The nanobody covered a surface built largely from the strands and loops of an actinomycete glyoxalase-like domain-containing protein, where aromatic and aliphatic side chains lay among acidic and basic ones. All structures and effects on binding described here were computed, and none was tested by experiment.

Target sequence: MSGDATAGLADLFERVTVMHATDRWADLAEDLIATLGTPKFSDDNAWAAWETLSLSDETDGPTWSLLARTSDLDAVATRAETLGWTVGEQEDGGHETRLPLRGPSGLAVIAYARRS

Starting nanobody: QVQLQESGGGLVQAGGSLRLSCAASGNTFDISVMGWYRQAPGKERELVASITSYGRTNYADSVKGRFTISRDNAKNTVYLQMNSLKPEDTAVYYCAAIDRRLSRFRDPDFIEFDYWGQGTQVTVSS

Folding the sequences together gives this model.
Amino acid sequence: MSGDATAGLADLFERVTVMHATDRWADLAEDLIATLGTPKFSDDNAWAAWETLSLSDETDGPTWSLLARTSDLDAVATRAETLGWTVGEQEDGGHETRLPLRGPSGLAVIAYARRS
Amino acid sequence: QVQLQESGGGLVQAGGSLRLSCAASGNTFDISVMGWYRQAPGKERELVASITSYGRTNYADSVKGRFTISRDNAKNTVYLQMNSLKPEDTAVYYCAAIDRRLSRFRDPDFIEFDYWGQGTQVTVSS
Repeated sequence: MSGDATAGLADLFERVTVMHATDRWADLAEDLIATLGTPKFSDDNAWAAWETLSLSDETDGPTWSLLARTSDLDAVATRAETLGWTVGEQEDGGHETRLPLRGPSGLAVIAYARRS
Repeated sequence: QVQLQESGGGLVQAGGSLRLSCAASGNTFDISVMGWYRQAPGKERELVASITSYGRTNYADSVKGRFTISRDNAKNTVYLQMNSLKPEDTAVYYCAAIDRRLSRFRDPDFIEFDYWGQGTQVTVSS
């Protein structure tokens, strides 16, 4: 696919899920297991991931966001700026580099690339 | 810093059993998930089984019903009981662990473990 300024961000993303951050992780994880079934991954106290939703205990960022995996954070940043999005600074997340984004209407997106 | 030490590998005939152990030492307070990977010659490393600190397990389809992972949190040790072994189970088995404070974005398509043991050889002869 051609990646020009009018294409939006979606073609740069390999996977997009919803992420919820909460200080009531264990209670919400139980509710989510009851409604969504067994997560694809869970450490049982800080992070769980289903097909379309992830639950985090990191409450120092947005409560709800889209979590979007990419292989090219620079392209995401450039195109987001062209689209009028607010582009934050890249942050180290251990095994990933994170790029916080905010859409013109306030949508929180955390783009990330796995560190190789 | 966390170090993982595997033991219990060896040579066994098809149909036999082995029990692998992996002890974690060092700053183990934040270890949330422990597991076993294996790598056969010429193949990619694959997850065999994992277990959380609360005892929830996950298994590769190829070992379900034959392998059992368990964990002793007081000893920071994970075990893999391998029954009904087959020649295709021959591989180096690696212990691995997740430290919940090093990264929170654990991608379900690419579960990345933070610490790795040196591996222990399991050989299943026909």

Residues are numbered sequentially along each chain, without an antibody numbering scheme. The binder's CDR2 met the target's D43, D44 and N45, while its long CDR3 reached across F41 and W47 to the charged residues around them. Each mutant was compared with the parent, the best design up to that point.

## Mutant 1: I98L+R106F

In the binder's CDR3, I98 rested on target F41, and R106 touched target F41 and W47. With both replaced, computed binding rose sharply, and this mutant became the parent.

L98 kept the F41 contact. F106 settled among target W47, L67, E96, R98, I110 and Y112, a largely nonpolar pocket previously occupied by binder F105, which moved to target F41 and H95. This rearrangement probably helped, although neither substitution was tested alone.

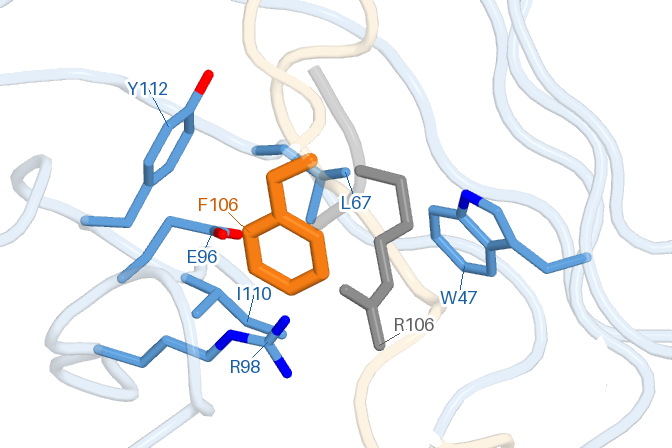
R106F beside target W47, L67 and Y112, with the old binder laid onto the new pose; old side chains are gray, new ones orange and target residues blue. The close-ups each come from a single predicted structure, whose polar contacts are dashed; some don't hold up in repeat predictions, and the text doesn't count them.

## Mutant 2: S103Y+R104T+D107W

Binder S103 hydrogen-bonded to target D43, R104 formed salt bridges with target D57 and E58, and D107 paired with target R69. Computed binding fell steeply, and no reliable pose emerged. Removing two charged anchors while adding two bulky rings was a plausible cause.

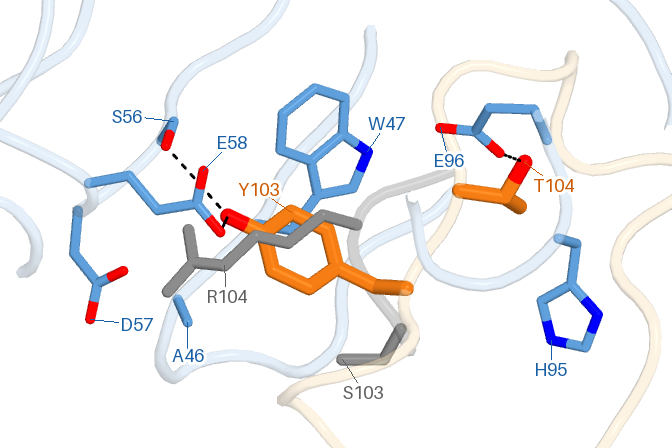
R104T and S103Y near target W47, D57 and E58.

## Mutant 3: D114L

Near the end of CDR3, binder D114 made a hydrogen bond to target H95. Leucine here brought a large drop in computed binding. It cannot form that side-chain bond and found no lasting partner, suggesting that this peripheral polar contact mattered.

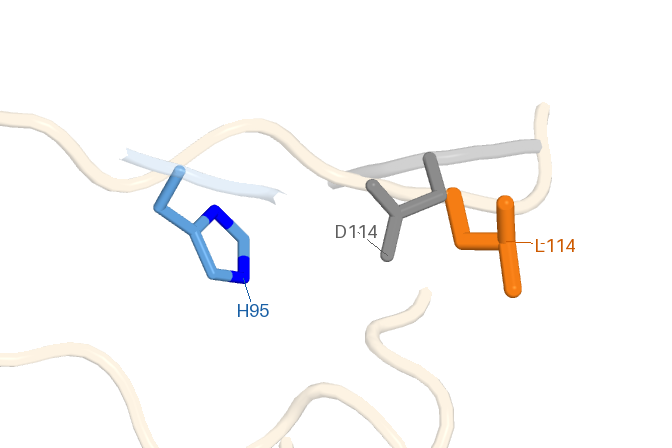
D114L with target H95.

## Mutant 4: L102I+S103N+F105Y

Binder L102 touched target G94, S103 contacted target F41 and D43, and F105 lay against target F41 and H95. Computed binding went down markedly.

I102 only grazed the target, N103 made a backbone hydrogen bond to target W47, and Y105 hydrogen-bonded to target H95. Binder R104 and F106 both lost their packing against W47, so these modest changes may have unsettled the whole loop.

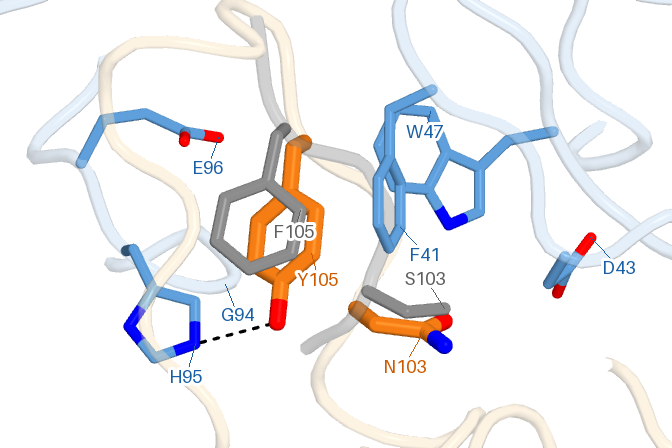
F105Y and S103N near target F41, D43, W47 and H95.

## Mutant 5: F105R+F110V

Binder F105 lay on target F41 and H95, and F110 on target R114. Computed binding stayed about level, and the parent was retained.

R105 kept both packing partners and hydrogen-bonded to H95, whereas V110 made only glancing contact. Neither ring seemed essential, though gains and losses could have cancelled.

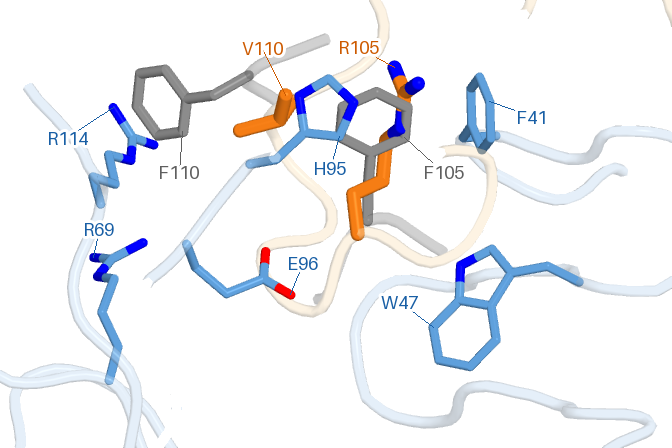
F105R and F110V near target F41, H95 and R114.

## Mutant 6: F106L+D107N+F110L

Binder F106 filled the pocket, D107 paired with target R69, and F110 touched target R114. The combination cut computed binding severely and left the pose uncertain. Leucine may have underfilled the pocket, and neutral asparagine cannot form a salt bridge, but the individual effects were not separated.

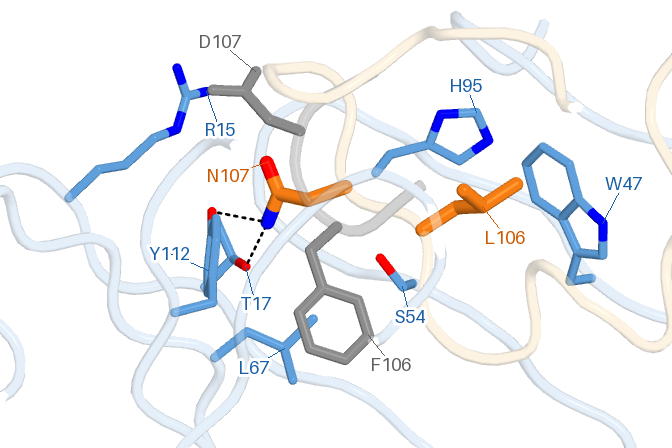
F106L and D107N near target W47, L67 and Y112.

## Mutant 7: Y54K

In CDR2, binder Y54 lay against target D44 and N45. Computed binding went down with lysine in its place.

K54 touched D44 and hydrogen-bonded to its backbone, but formed no salt bridge and lost N45. Binder L102 and S103 also lost packing contacts. A positive charge near this acidic loop was apparently not enough.

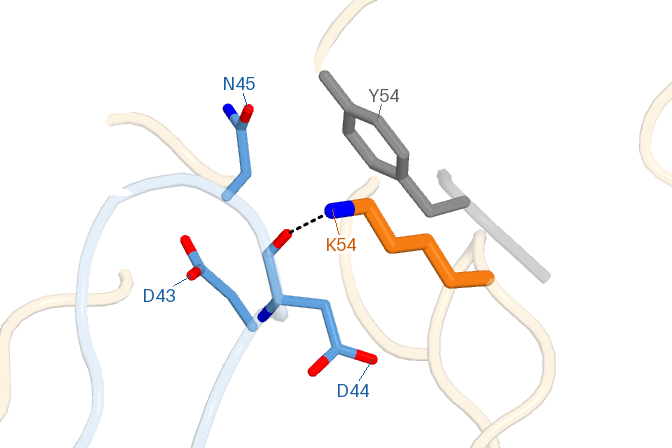
Y54K beside target D43, D44 and N45.

## Mutant 8: D107R

Binder D107 paired with target R69 and packed against target Y112. Reversing its charge sent computed binding far down, with no dependable pose. Arginine probably met repulsion from R69 and the neighboring basic residues.

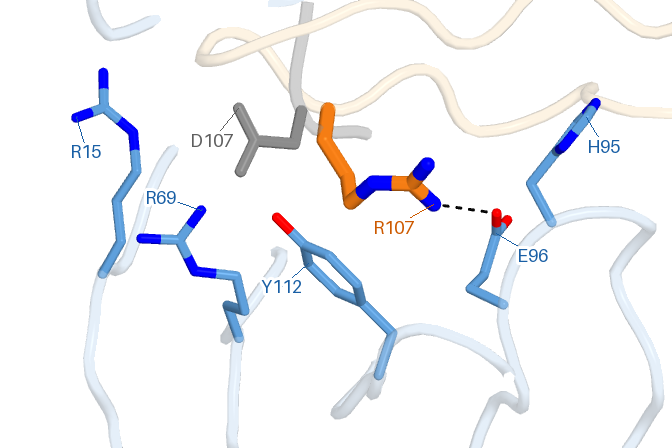
D107R near target R15, R69 and Y112.

## Mutant 9: Y54R+F106Y+F110N

Binder Y54 touched target D44 and N45, F106 occupied the pocket, and F110 met target R114. The result was a decline in computed binding.

R54 hydrogen-bonded to the backbone of D44, and N110 stayed on R114. Y106 sat outside the pocket, on target F41 and W47, while binder F105 moved back in. The pocket may have had no suitable place for the tyrosine hydroxyl.

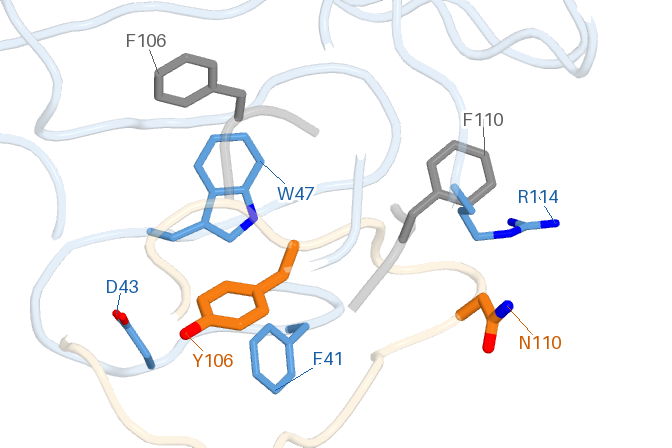
F106Y and F110N near target F41, W47 and R114, with the old binder laid onto the new pose.

## Mutant 10: R104I

Binder R104 formed salt bridges with target D57 and E58, packed on target W47 and made a backbone hydrogen bond to target R98. This single substitution lowered computed binding greatly, and the model could not place the binder with confidence. Short, branched and uncharged, isoleucine presumably could not engage the acidic pair.

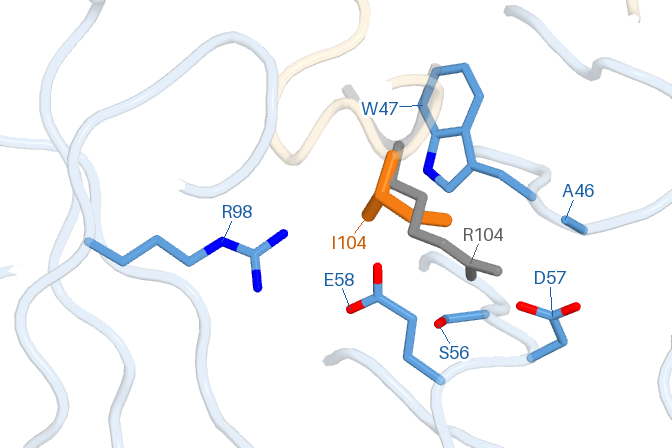
R104I near target W47, D57, E58 and R98.

## Mutant 11: P108D+D109L

Binder P108 rested on target K40 and A49. D109 paired with K40, though it also lay near the like-charged target E51. Computed binding dropped heavily, and no convincing pose remained. Moving the acid one position along while removing proline's rigidity may have spoiled the loop's geometry.

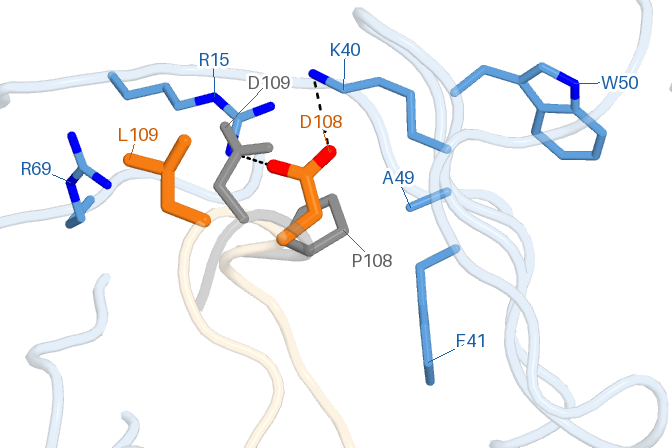
P108D and D109L near target R15, K40 and A49.

## Mutant 12: F106Y+F110N

Binder F106 lay in the pocket and F110 on target R114; this time Y54 was left unchanged. Computed binding went far down, without a trustworthy pose. Tyrosine again may have suited the pocket poorly, although it was never separated from F110N. The milder loss in mutant 9 suggested that Y54R had offset some of the damage.

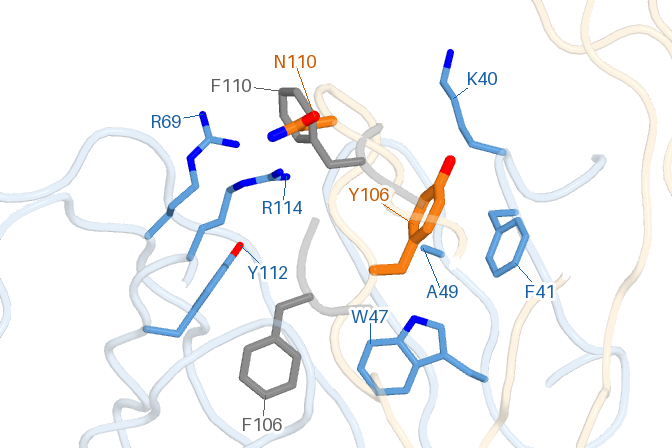
F106Y and F110N near target W47, Y112 and R114.

## Mutant 13: Y54R+F105R+F110V

Binder Y54 contacted target D44 and N45, F105 target F41 and H95, and F110 target R114. Computed binding went up, making this the new parent.

R54 hydrogen-bonded to the backbone of D44, R105 and V110 both touched H95, and binder R56 gained a salt bridge to target E30. Because the two CDR3 substitutions had been neutral in mutant 5, Y54R appeared to make the difference in this background. Lysine had made the same D44 contacts, so those contacts did not explain arginine's benefit.

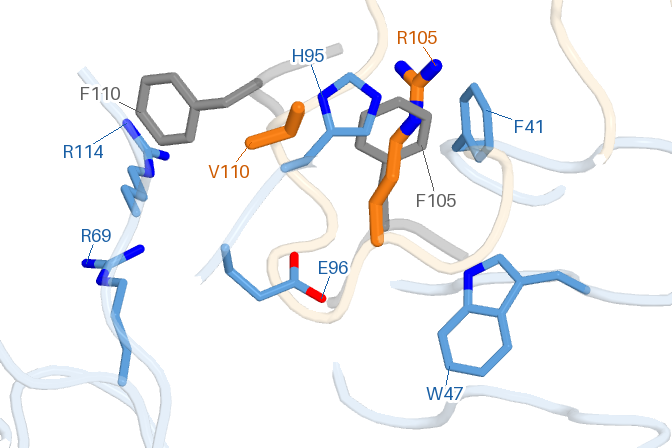
F105R and F110V near target F41, H95 and R114.

## Mutant 14: L98Y+R104S+I111A

Binder L98 touched target F41 and D43, R104 paired with target D57 and E58, and I111 lay on F41. A large fall in computed binding followed, and the pose was unresolved. Losing R104 could have sufficed, as in mutant 10, so little was learned about the other two positions.

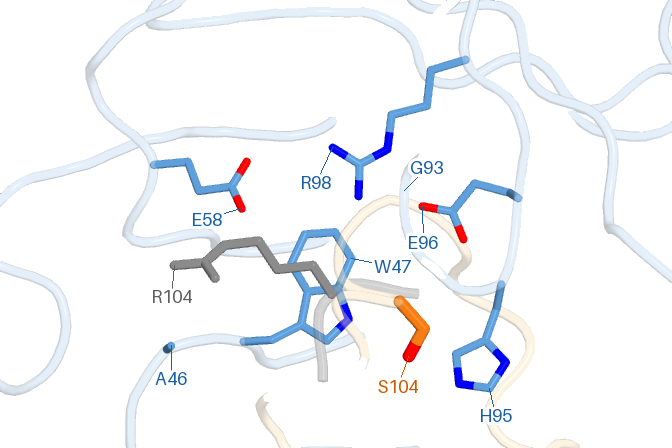
R104S near target W47, E58 and R98.

## Mutant 15: L98S

Binder L98 lay against target F41 and D43. With serine, computed binding increased, and the substitution was kept.

S98 touched only F41. Binder F106 gained contact with target M19, S103 made a backbone hydrogen bond to target W47, and I111 reached target K40, while a few other contacts were lost. The smaller side chain may have let CDR3 settle more favorably.

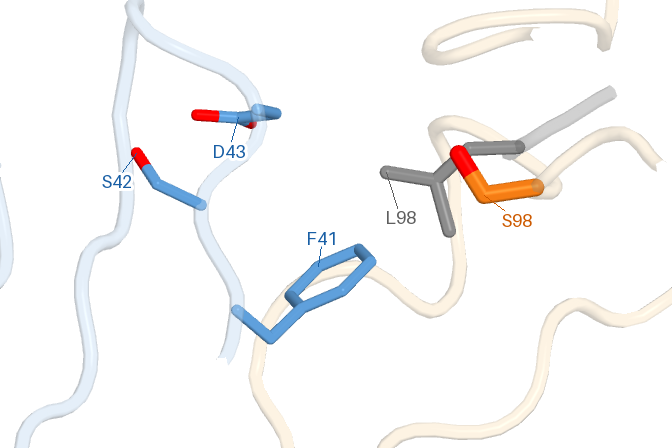
L98S beside target F41, S42 and D43.

## The final design and its interface

Mutant 15 was the best design overall. It differed from the start by Y54R+I98S+F105R+R106F+F110V, with much higher computed binding and a confidently modeled interface.

Final nanobody: QVQLQESGGGLVQAGGSLRLSCAASGNTFDISVMGWYRQAPGKERELVASITSRGRTNYADSVKGRFTISRDNAKNTVYLQMNSLKPEDTAVYYCAASDRRLSRRFDPDVIEFDYWGQGTQVTVSS

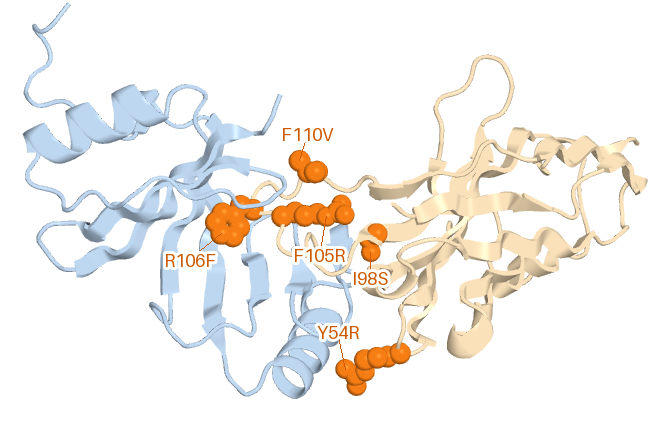
The final complex, with the target pale blue, the binder pale orange and side chains that differ from the start as orange spheres.

The predictions favored phenylalanine at binder position 106, filling the pocket lined by target M19, W47, L67, I110 and Y112, with complementary charges around it. Binder R104 met target D57 and E58, D107 met target R69 and R114, and D109 met target R15 and K40. Binder D114 held target H95, and arginines at binder positions 54 and 56 engaged target D44. A small serine suited binder position 98, while arginine at 105 and valine at 110 were tolerated together.

The predictions argued against removing the charge at binder position 104, reversing it at 107, or placing leucine at 114 or lysine at 54. Combinations that replaced binder F106, S103, or the P108 and D109 pair also lowered computed binding, though the individual contributions remained uncertain.